Researcher: The target is a DUF2690 domain-containing protein from an unclassified Streptomyces.

Target sequence: VAVSRWVMVSGRGAQRIASGLRPDTITQRETATGAWVELRHSRICGTTWARMWGGRIGDRIEFVVPGRAGSAHAAEVGNAVEADTYVYTMMAVTAPGTAVRACFLPAGTDTGKRECFDGRVT

Starting minibinder: MKENYEFYVEDQESMMLVVYDLLGLLKKLKKKGKKFTVNATFKIPDKYVKLLIKLFSENSPELLKGYKIEYSKKSYNKDGIDYADLTIKITPK

Predicted starting complex, target first:
Amino acid sequence: VAVSRWVMVSGRGAQRIASGLRPDTITQRETATGAWVELRHSRICGTTWARMWGGRIGDRIEFVVPGRAGSAHAAEVGNAVEADTYVYTMMAVTAPGTAVRACFLPAGTDTGKRECFDGRVT
Amino acid sequence: MKENYEFYVEDQESMMLVVYDLLGLLKKLKKKGKKFTVNATFKIPDKYVKLLIKLFSENSPELLKGYKIEYSKKSYNKDGIDYADLTIKITPK
Repeated sequence: VAVSRWVMVSGRGAQRIASGLRPDTITQRETATGAWVELRHSRICGTTWARMWGGRIGDRIEFVVPGRAGSAHAAEVGNAVEADTYVYTMMAVTAPGTAVRACFLPAGTDTGKRECFDGRVT
Repeated sequence: MKENYEFYVEDQESMMLVVYDLLGLLKKLKKKGKKFTVNATFKIPDKYVKLLIKLFSENSPELLKGYKIEYSKKSYNKDGIDYADLTIKITPK
């Protein structure tokens, strides 16, 4: 898993290195097709999103904050490289206590059920 | 007031996090009420540059009202991988 770092240089000479800046997984689920979908949260940034690994080309995930218009974000496994790595939705700003939802949509129009699960930002 | 930031980006999740971190820092600067200048440099794989600019530009217009935003990119290849130093310069109009 990649680690974000940053260094701030100000007129006061301060430096900040955010080492170990690792999001938390609120909850995760294995789908019927064997993919793993996670609800991820950054306390530092105050954001939440979904990611998936083990998906097949055409598999999709959706992230939403229930009851918030315009909060939906989606991502699809678009190629073989993405099928072999994580796929991420865009982030939403979320305060502690916010209910969030991830859904998995398997590839194909005639197959597989949409699988959804909820989490709560801590 | 002048602030310089340097961000290291290794994947899409990290890119999104550092953009939101920068937006949070800018929000804090706006709350102080004084004019500011920010230079933020992102050291990233080139493939994320367009998404980074899109994410920042979609989330910054109201926040940075009264400021000029300039993007510049210096691209290079290292060990067969295309990288960029993307700089966002934010100055008062």

Modeller: Every structure and binding outcome here is computed, and none has been measured.

Researcher: The binder's Glu13, in the first helix, forms salt bridges with target Arg40 and Arg51, hydrogen-bonds to Trp49 and rests against Trp49 and Tyr88. Judge Glu13Tyr: does predicted binding drop?

Modeller: Yes, it drops, and no reliable pose emerges. Tyrosine lacks the negative charge that probably anchors the helix to those arginines.

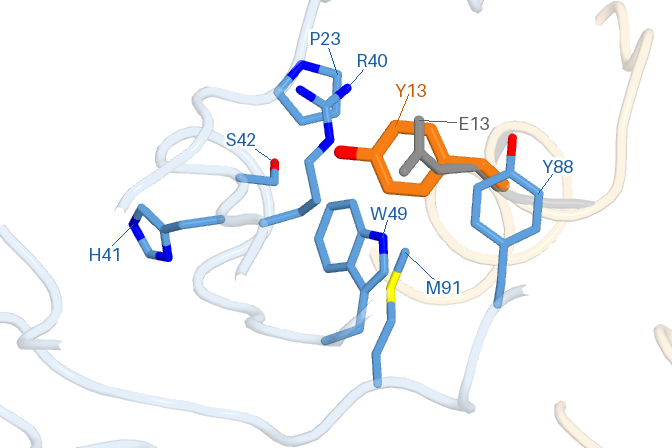
Glu13Tyr overlaid on the parent's pose near target Arg40, Trp49 and Tyr88, with the old side chain gray, the new one orange and target residues blue. Here and below, any dashes link polar atoms that lie close in one sampled model; the discussion ignores those that don't recur across predictions.

Researcher: A turn along, binder Leu17 nestles against target Pro23, Cys45, Trp49 and Met91. Would Leu17Tyr help or hurt?

Modeller: Hurt, by the prediction, which leaves the binder's placement uncertain. This nonpolar pocket may be too small for tyrosine.

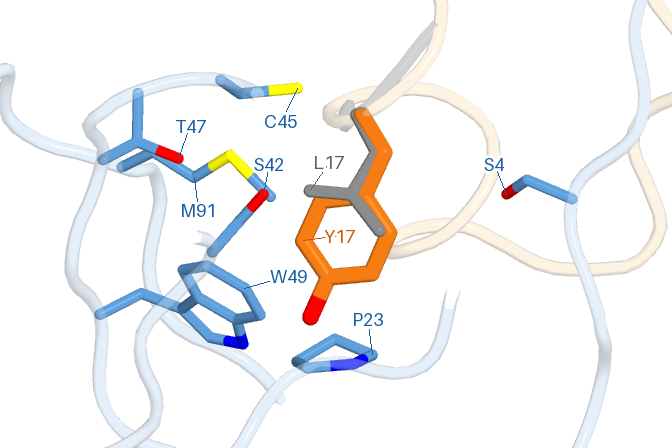
Leu17Tyr overlaid on the parent's pose near target Pro23, Cys45, Trp49 and Met91.

Researcher: Binder Met16, on the same helix, lies against target Met90 and Met91. Does Met16Trp strengthen, weaken or preserve binding?

Modeller: Weakens it, by this estimate, with no dependable pose. A broad, rigid ring may not fit where a flexible chain does.

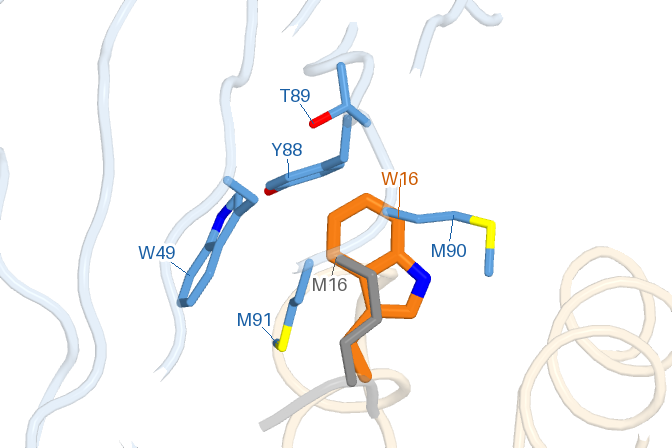
Met16Trp beside target Tyr88, Met90 and Met91.

Researcher: Glu3, in the binder's first strand, only grazes target Val9. Your verdict on Glu3Leu: tighter, looser or the same?

Modeller: Looser, as modelled, and the docking becomes uncertain. So faint a contact doesn't explain the loss.

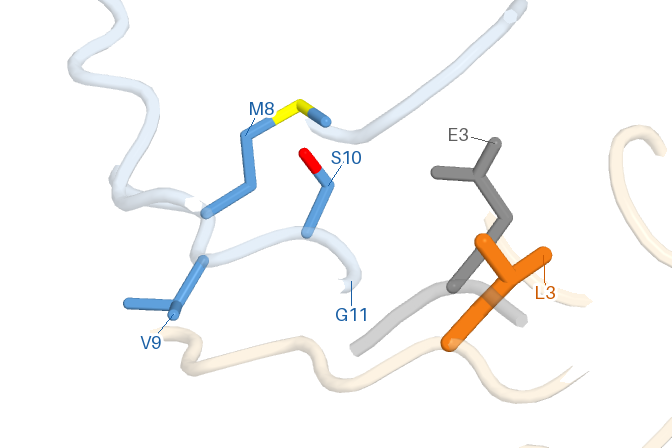
Glu3Leu near target Met8, Val9 and Ser10.

Researcher: Its neighbor Asn4 just brushes target Val7. Should Asn4Glu be considered a gain-of-binding candidate?

Modeller: No, predicted binding is about level. Glu4 makes no lasting contact, though binder Glu6 now meets target Trp6. Position 4 seems peripheral, and the parent sequence stays.

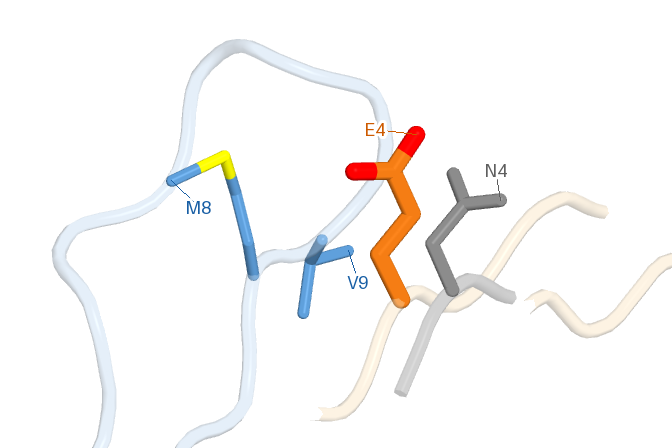
Asn4Glu near target Met8 and Val9.

Researcher: In the first helix, binder Tyr20 covers target Cys45, Thr47 and Met91. Any benefit from Tyr20Ala?

Modeller: None. It's a predicted liability, without a trustworthy pose. Alanine's methyl group probably leaves that largely nonpolar patch uncovered.

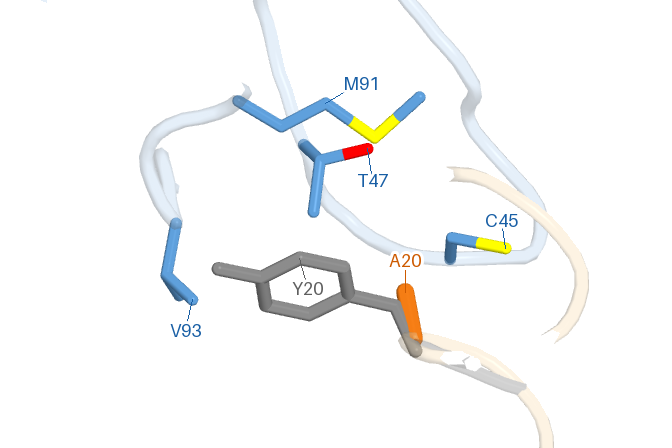
Tyr20Ala overlaid on the parent's pose near target Cys45, Thr47 and Met91.

Researcher: Next door, binder Asp21 touches target Trp6 and hydrogen-bonds to it. Does binding drop with Asp21His?

Modeller: No, the prediction climbs. The pose shifts, and His21 leans on target Leu21 instead. A mostly neutral ring may suit that nonpolar neighbor better than a carboxylate does. This becomes the parent sequence.

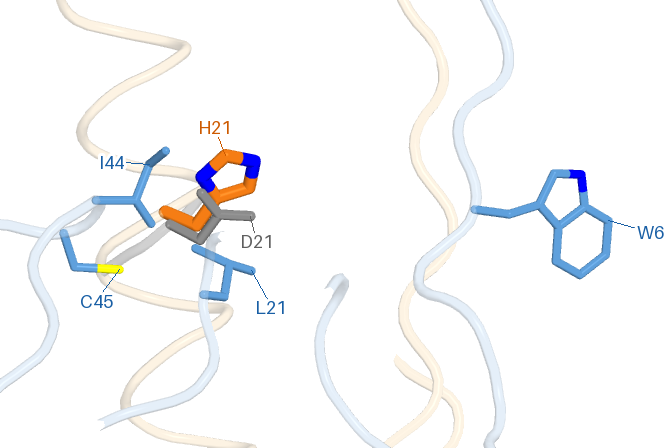
Asp21His among target Trp6, Leu21, Ile44 and Cys45.

Researcher: Binder Leu17 still fills the pocket of target Pro23, Cys45, Trp49 and Met91. Would Leu17Thr help or hurt?

Modeller: Hurt badly, in the model, with no convincing pose. Threonine is shorter, more polar and less suited to a helix. Taken with tyrosine, this suggests the pocket wants something nonpolar and leucine-sized.

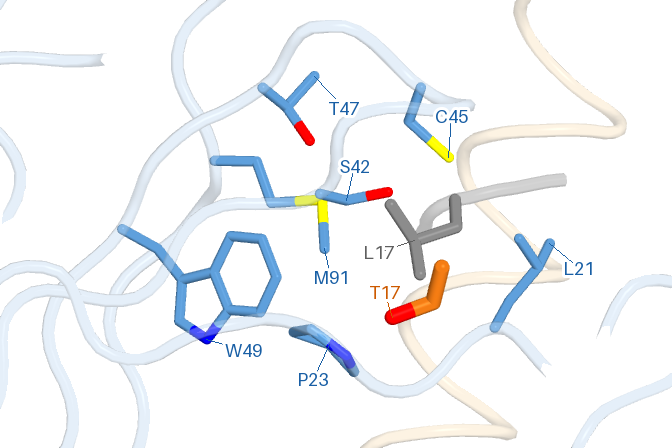
Leu17Thr facing target Pro23, Cys45, Trp49 and Met91.

Researcher: Back to binder Glu13, paired with target Arg40 and Arg51. What is your best estimate for Glu13Lys?

Modeller: Binding weakens sharply, by this estimate, and the placement is unreliable. Lysine removes the salt bridges and brings a positive charge that the arginines probably repel.

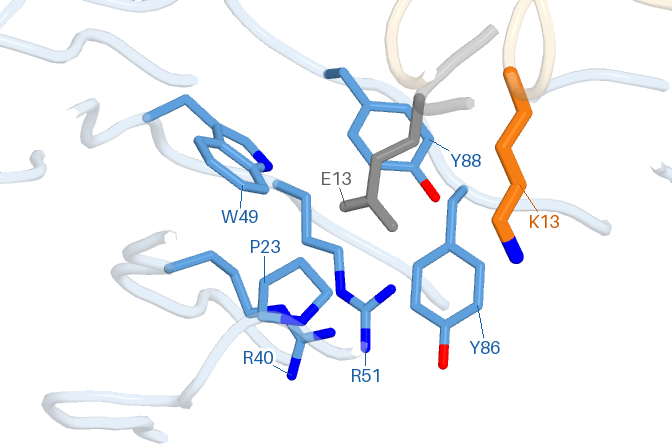
Glu13Lys near target Arg40, Trp49, Arg51 and Tyr88.

Researcher: Leu55, in the binder's second helix, sits on target Met90. Is Leu55Tyr tighter, looser or the same?

Modeller: Looser, computationally, with the pose in doubt. The larger ring might crowd Met90 or disturb the binder's own packing.

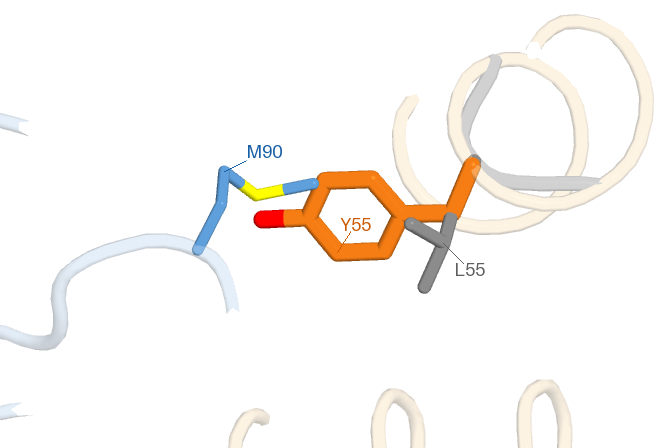
Leu55Tyr overlaid on the parent's pose beside target Met90.

Researcher: In this parent, binder Met16 touches target Tyr88, Met90 and Met91. Is Met16Gln a gain-of-binding candidate?

Modeller: Yes, the predicted gain is large. The pose shifts, and Gln16 hydrogen-bonds to the backbone of Thr89 and Met91 while still lying against both methionines. Glutamine is about as slender as methionine, and its amide probably satisfies exposed backbone groups in this loop. The parent sequence now carries Asp21His/Met16Gln.

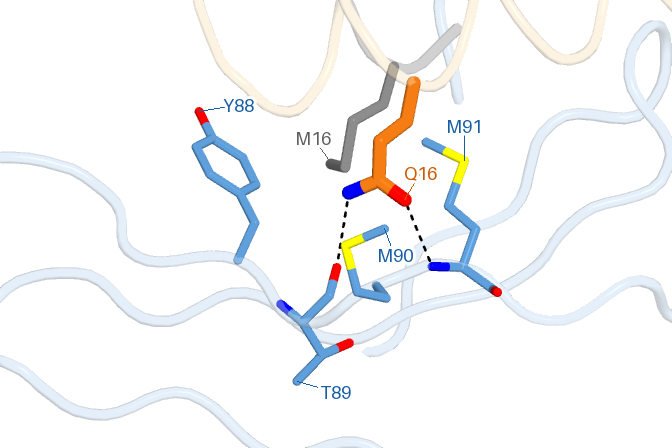
Met16Gln beside target Tyr88, Thr89, Met90 and Met91.

Researcher: With binder Gln16 bonded to that loop's backbone, is there any benefit from Gln16Phe?

Modeller: None. It's predicted to be a severe liability, and no credible pose remains. Phenylalanine cannot make those hydrogen bonds and, like tryptophan, may be too bulky.

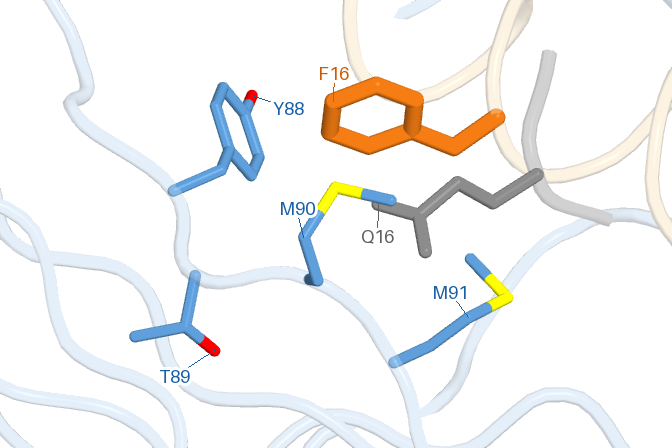
Gln16Phe beside target Thr89, Met90 and Met91.

Researcher: Tyr8, in the binder's first strand, currently rests on target Arg16. Judge Tyr8Phe: does binding drop?

Modeller: No, it's expected to hold roughly steady. The pose shifts and Phe8 meets target Met8 instead, so the hydroxyl appears dispensable. The parent keeps tyrosine.

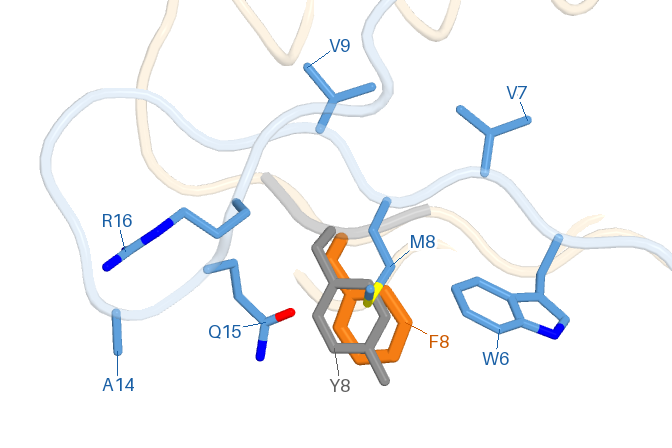
Tyr8Phe near target Val7, Met8 and Arg16.

Researcher: Beside it, binder Phe7 presses against target Ile17. Would Phe7Ala help or hurt?

Modeller: Help, the prediction says. Ala7 only skims target Val7, and the pose moves again. Removing the ring may let the binder settle better, though the contacts don't establish that. Phe7Ala joins the parent sequence.

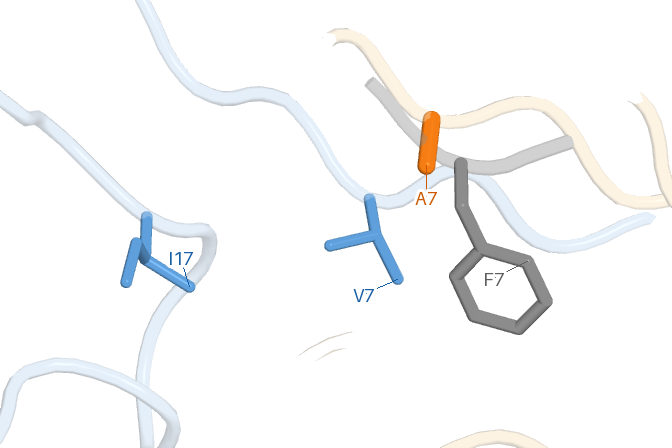
Phe7Ala near target Val7 and Ile17.

Researcher: Binder Glu13 retains its salt bridges to target Arg40 and Arg51 and its hydrogen bond to Trp49. Does Glu13Leu strengthen, weaken or preserve binding?

Modeller: Weakens it greatly, by this estimate. Leu13 touches Trp49, Tyr88 and Met91 but makes none of those polar bonds. Binder Gln12 also loses target Tyr88, Gln16 its bond to Thr89, and Leu17 its contact with Pro23. The carboxylate seems to position the surrounding helix, which nonpolar contact alone cannot do.

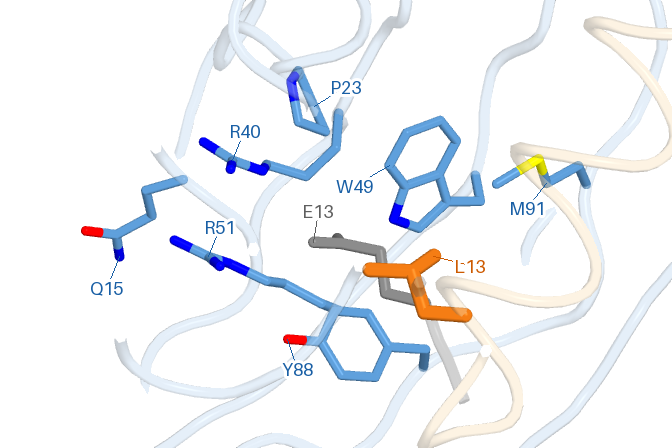
Glu13Leu among target Arg40, Trp49, Arg51, Tyr88 and Met91.

Researcher: Binder Gln16 bonds to the backbone of target Thr89 and Met91. Give a verdict on Gln16Val.

Modeller: Much looser, as computed, with no settled pose. Valine is short, branched and has no amide, so avoiding a bulky ring is apparently not enough.

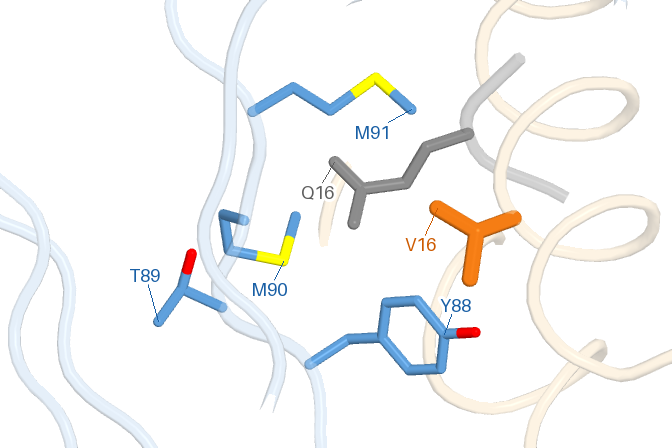
Gln16Val beside target Thr89, Met90 and Met91.

Researcher: Gln16Phe comes up again, replacing the same loop-bonding glutamine, now in the parent containing Ala7. Does it gain binding here?

Modeller: No, predicted binding again falls steeply and the pose is uncertain. The likely need for the amide persists in this background.

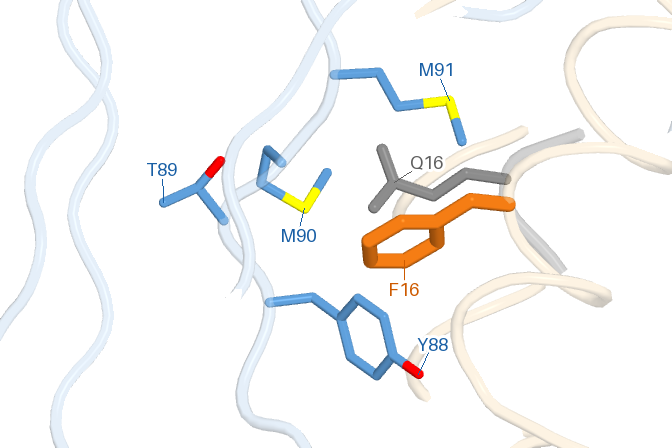
Gln16Phe in the Ala7 parent, near target Thr89, Met90 and Met91.

Researcher: Val18, in the binder's first helix, has no consistent target contact in this parent. Any benefit from Val18Ser?

Modeller: Yes, a predicted benefit. Ser18 has no consistent contact either, but binder Asp11, in the loop before the helix, gains a hydrogen bond to target Tyr88. The effect looks indirect, and its route is unclear. Val18Ser enters the parent sequence.

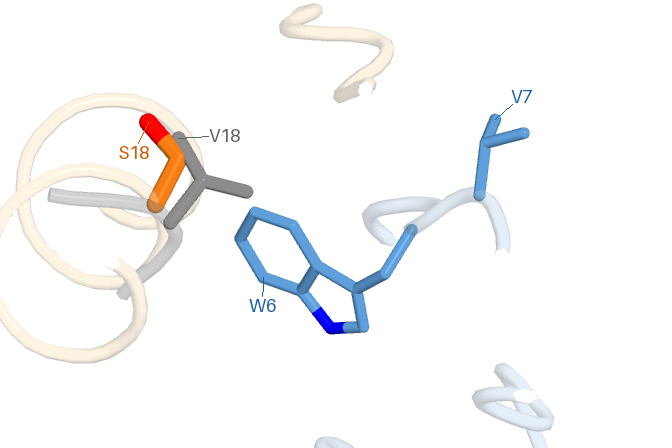
Val18Ser near target Trp6 and Val7.

Researcher: Farther along that helix, binder Lys32 makes no stable contact with the target. Does binding drop with Lys32Arg?

Modeller: No, it holds about steady in the prediction. Arg32 stays unengaged too, although binder Asp11 stops packing against target Tyr88. Keeping the charge at a position outside the interface probably changes little, and the parent retains lysine.

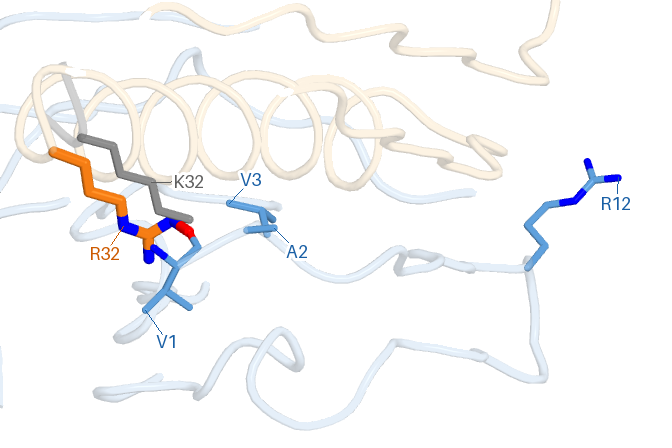
Lys32Arg with target Val1, Ala2, Val3 and Arg12.

Researcher: Which design comes out best overall?

Modeller: The one carrying Phe7Ala/Met16Gln/Val18Ser/Asp21His. It is predicted to bind far better than the starting design, with a confidently modelled interface.

Final sequence: MKENYEAYVEDQESMQLSVYHLLGLLKKLKKKGKKFTVNATFKIPDKYVKLLIKLFSENSPELLKGYKIEYSKKSYNKDGIDYADLTIKITPK

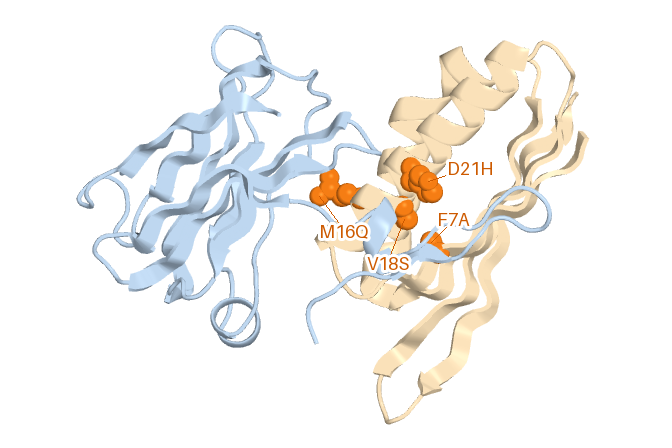
The whole final complex, with the target pale blue, the binder pale orange and the side chains that differ from the start as orange spheres.

Researcher: What does this target want from a binder?

Modeller: The predictions favor a helix that combines precise polar anchors with fitted nonpolar packing. Binder position 13 wants glutamate, to pair with target Arg40 and Arg51 and hydrogen-bond to Trp49. Position 16 wants glutamine, which reaches the backbone of Thr89 and Met91. Position 17 suits leucine, enclosed by target Trp6, Pro23, Cys45, Trp49 and Met91. Tyrosine at 20 covers Cys45, Thr47 and Met91, and histidine at 21 meets target Leu21.

Around this core, binder Leu51 and Leu55 rest on target Met90, Asp11 and Gln12 hydrogen-bond to Tyr88, and Glu6 makes a backbone hydrogen bond with Val7. Small residues are favored at binder positions 7 and 18, for less certain reasons, while 4, 8 and 32 tolerate the substitutions tried.

The predictions argue against removing or reversing the charge at 13, placing aromatic rings or valine at 16, swapping Leu17 for something bulkier or smaller and polar, trimming Tyr20 to alanine, or putting tyrosine at 55 or leucine at 3. Even beside the target's methionines, they favor a well-placed amide over a greasier side chain.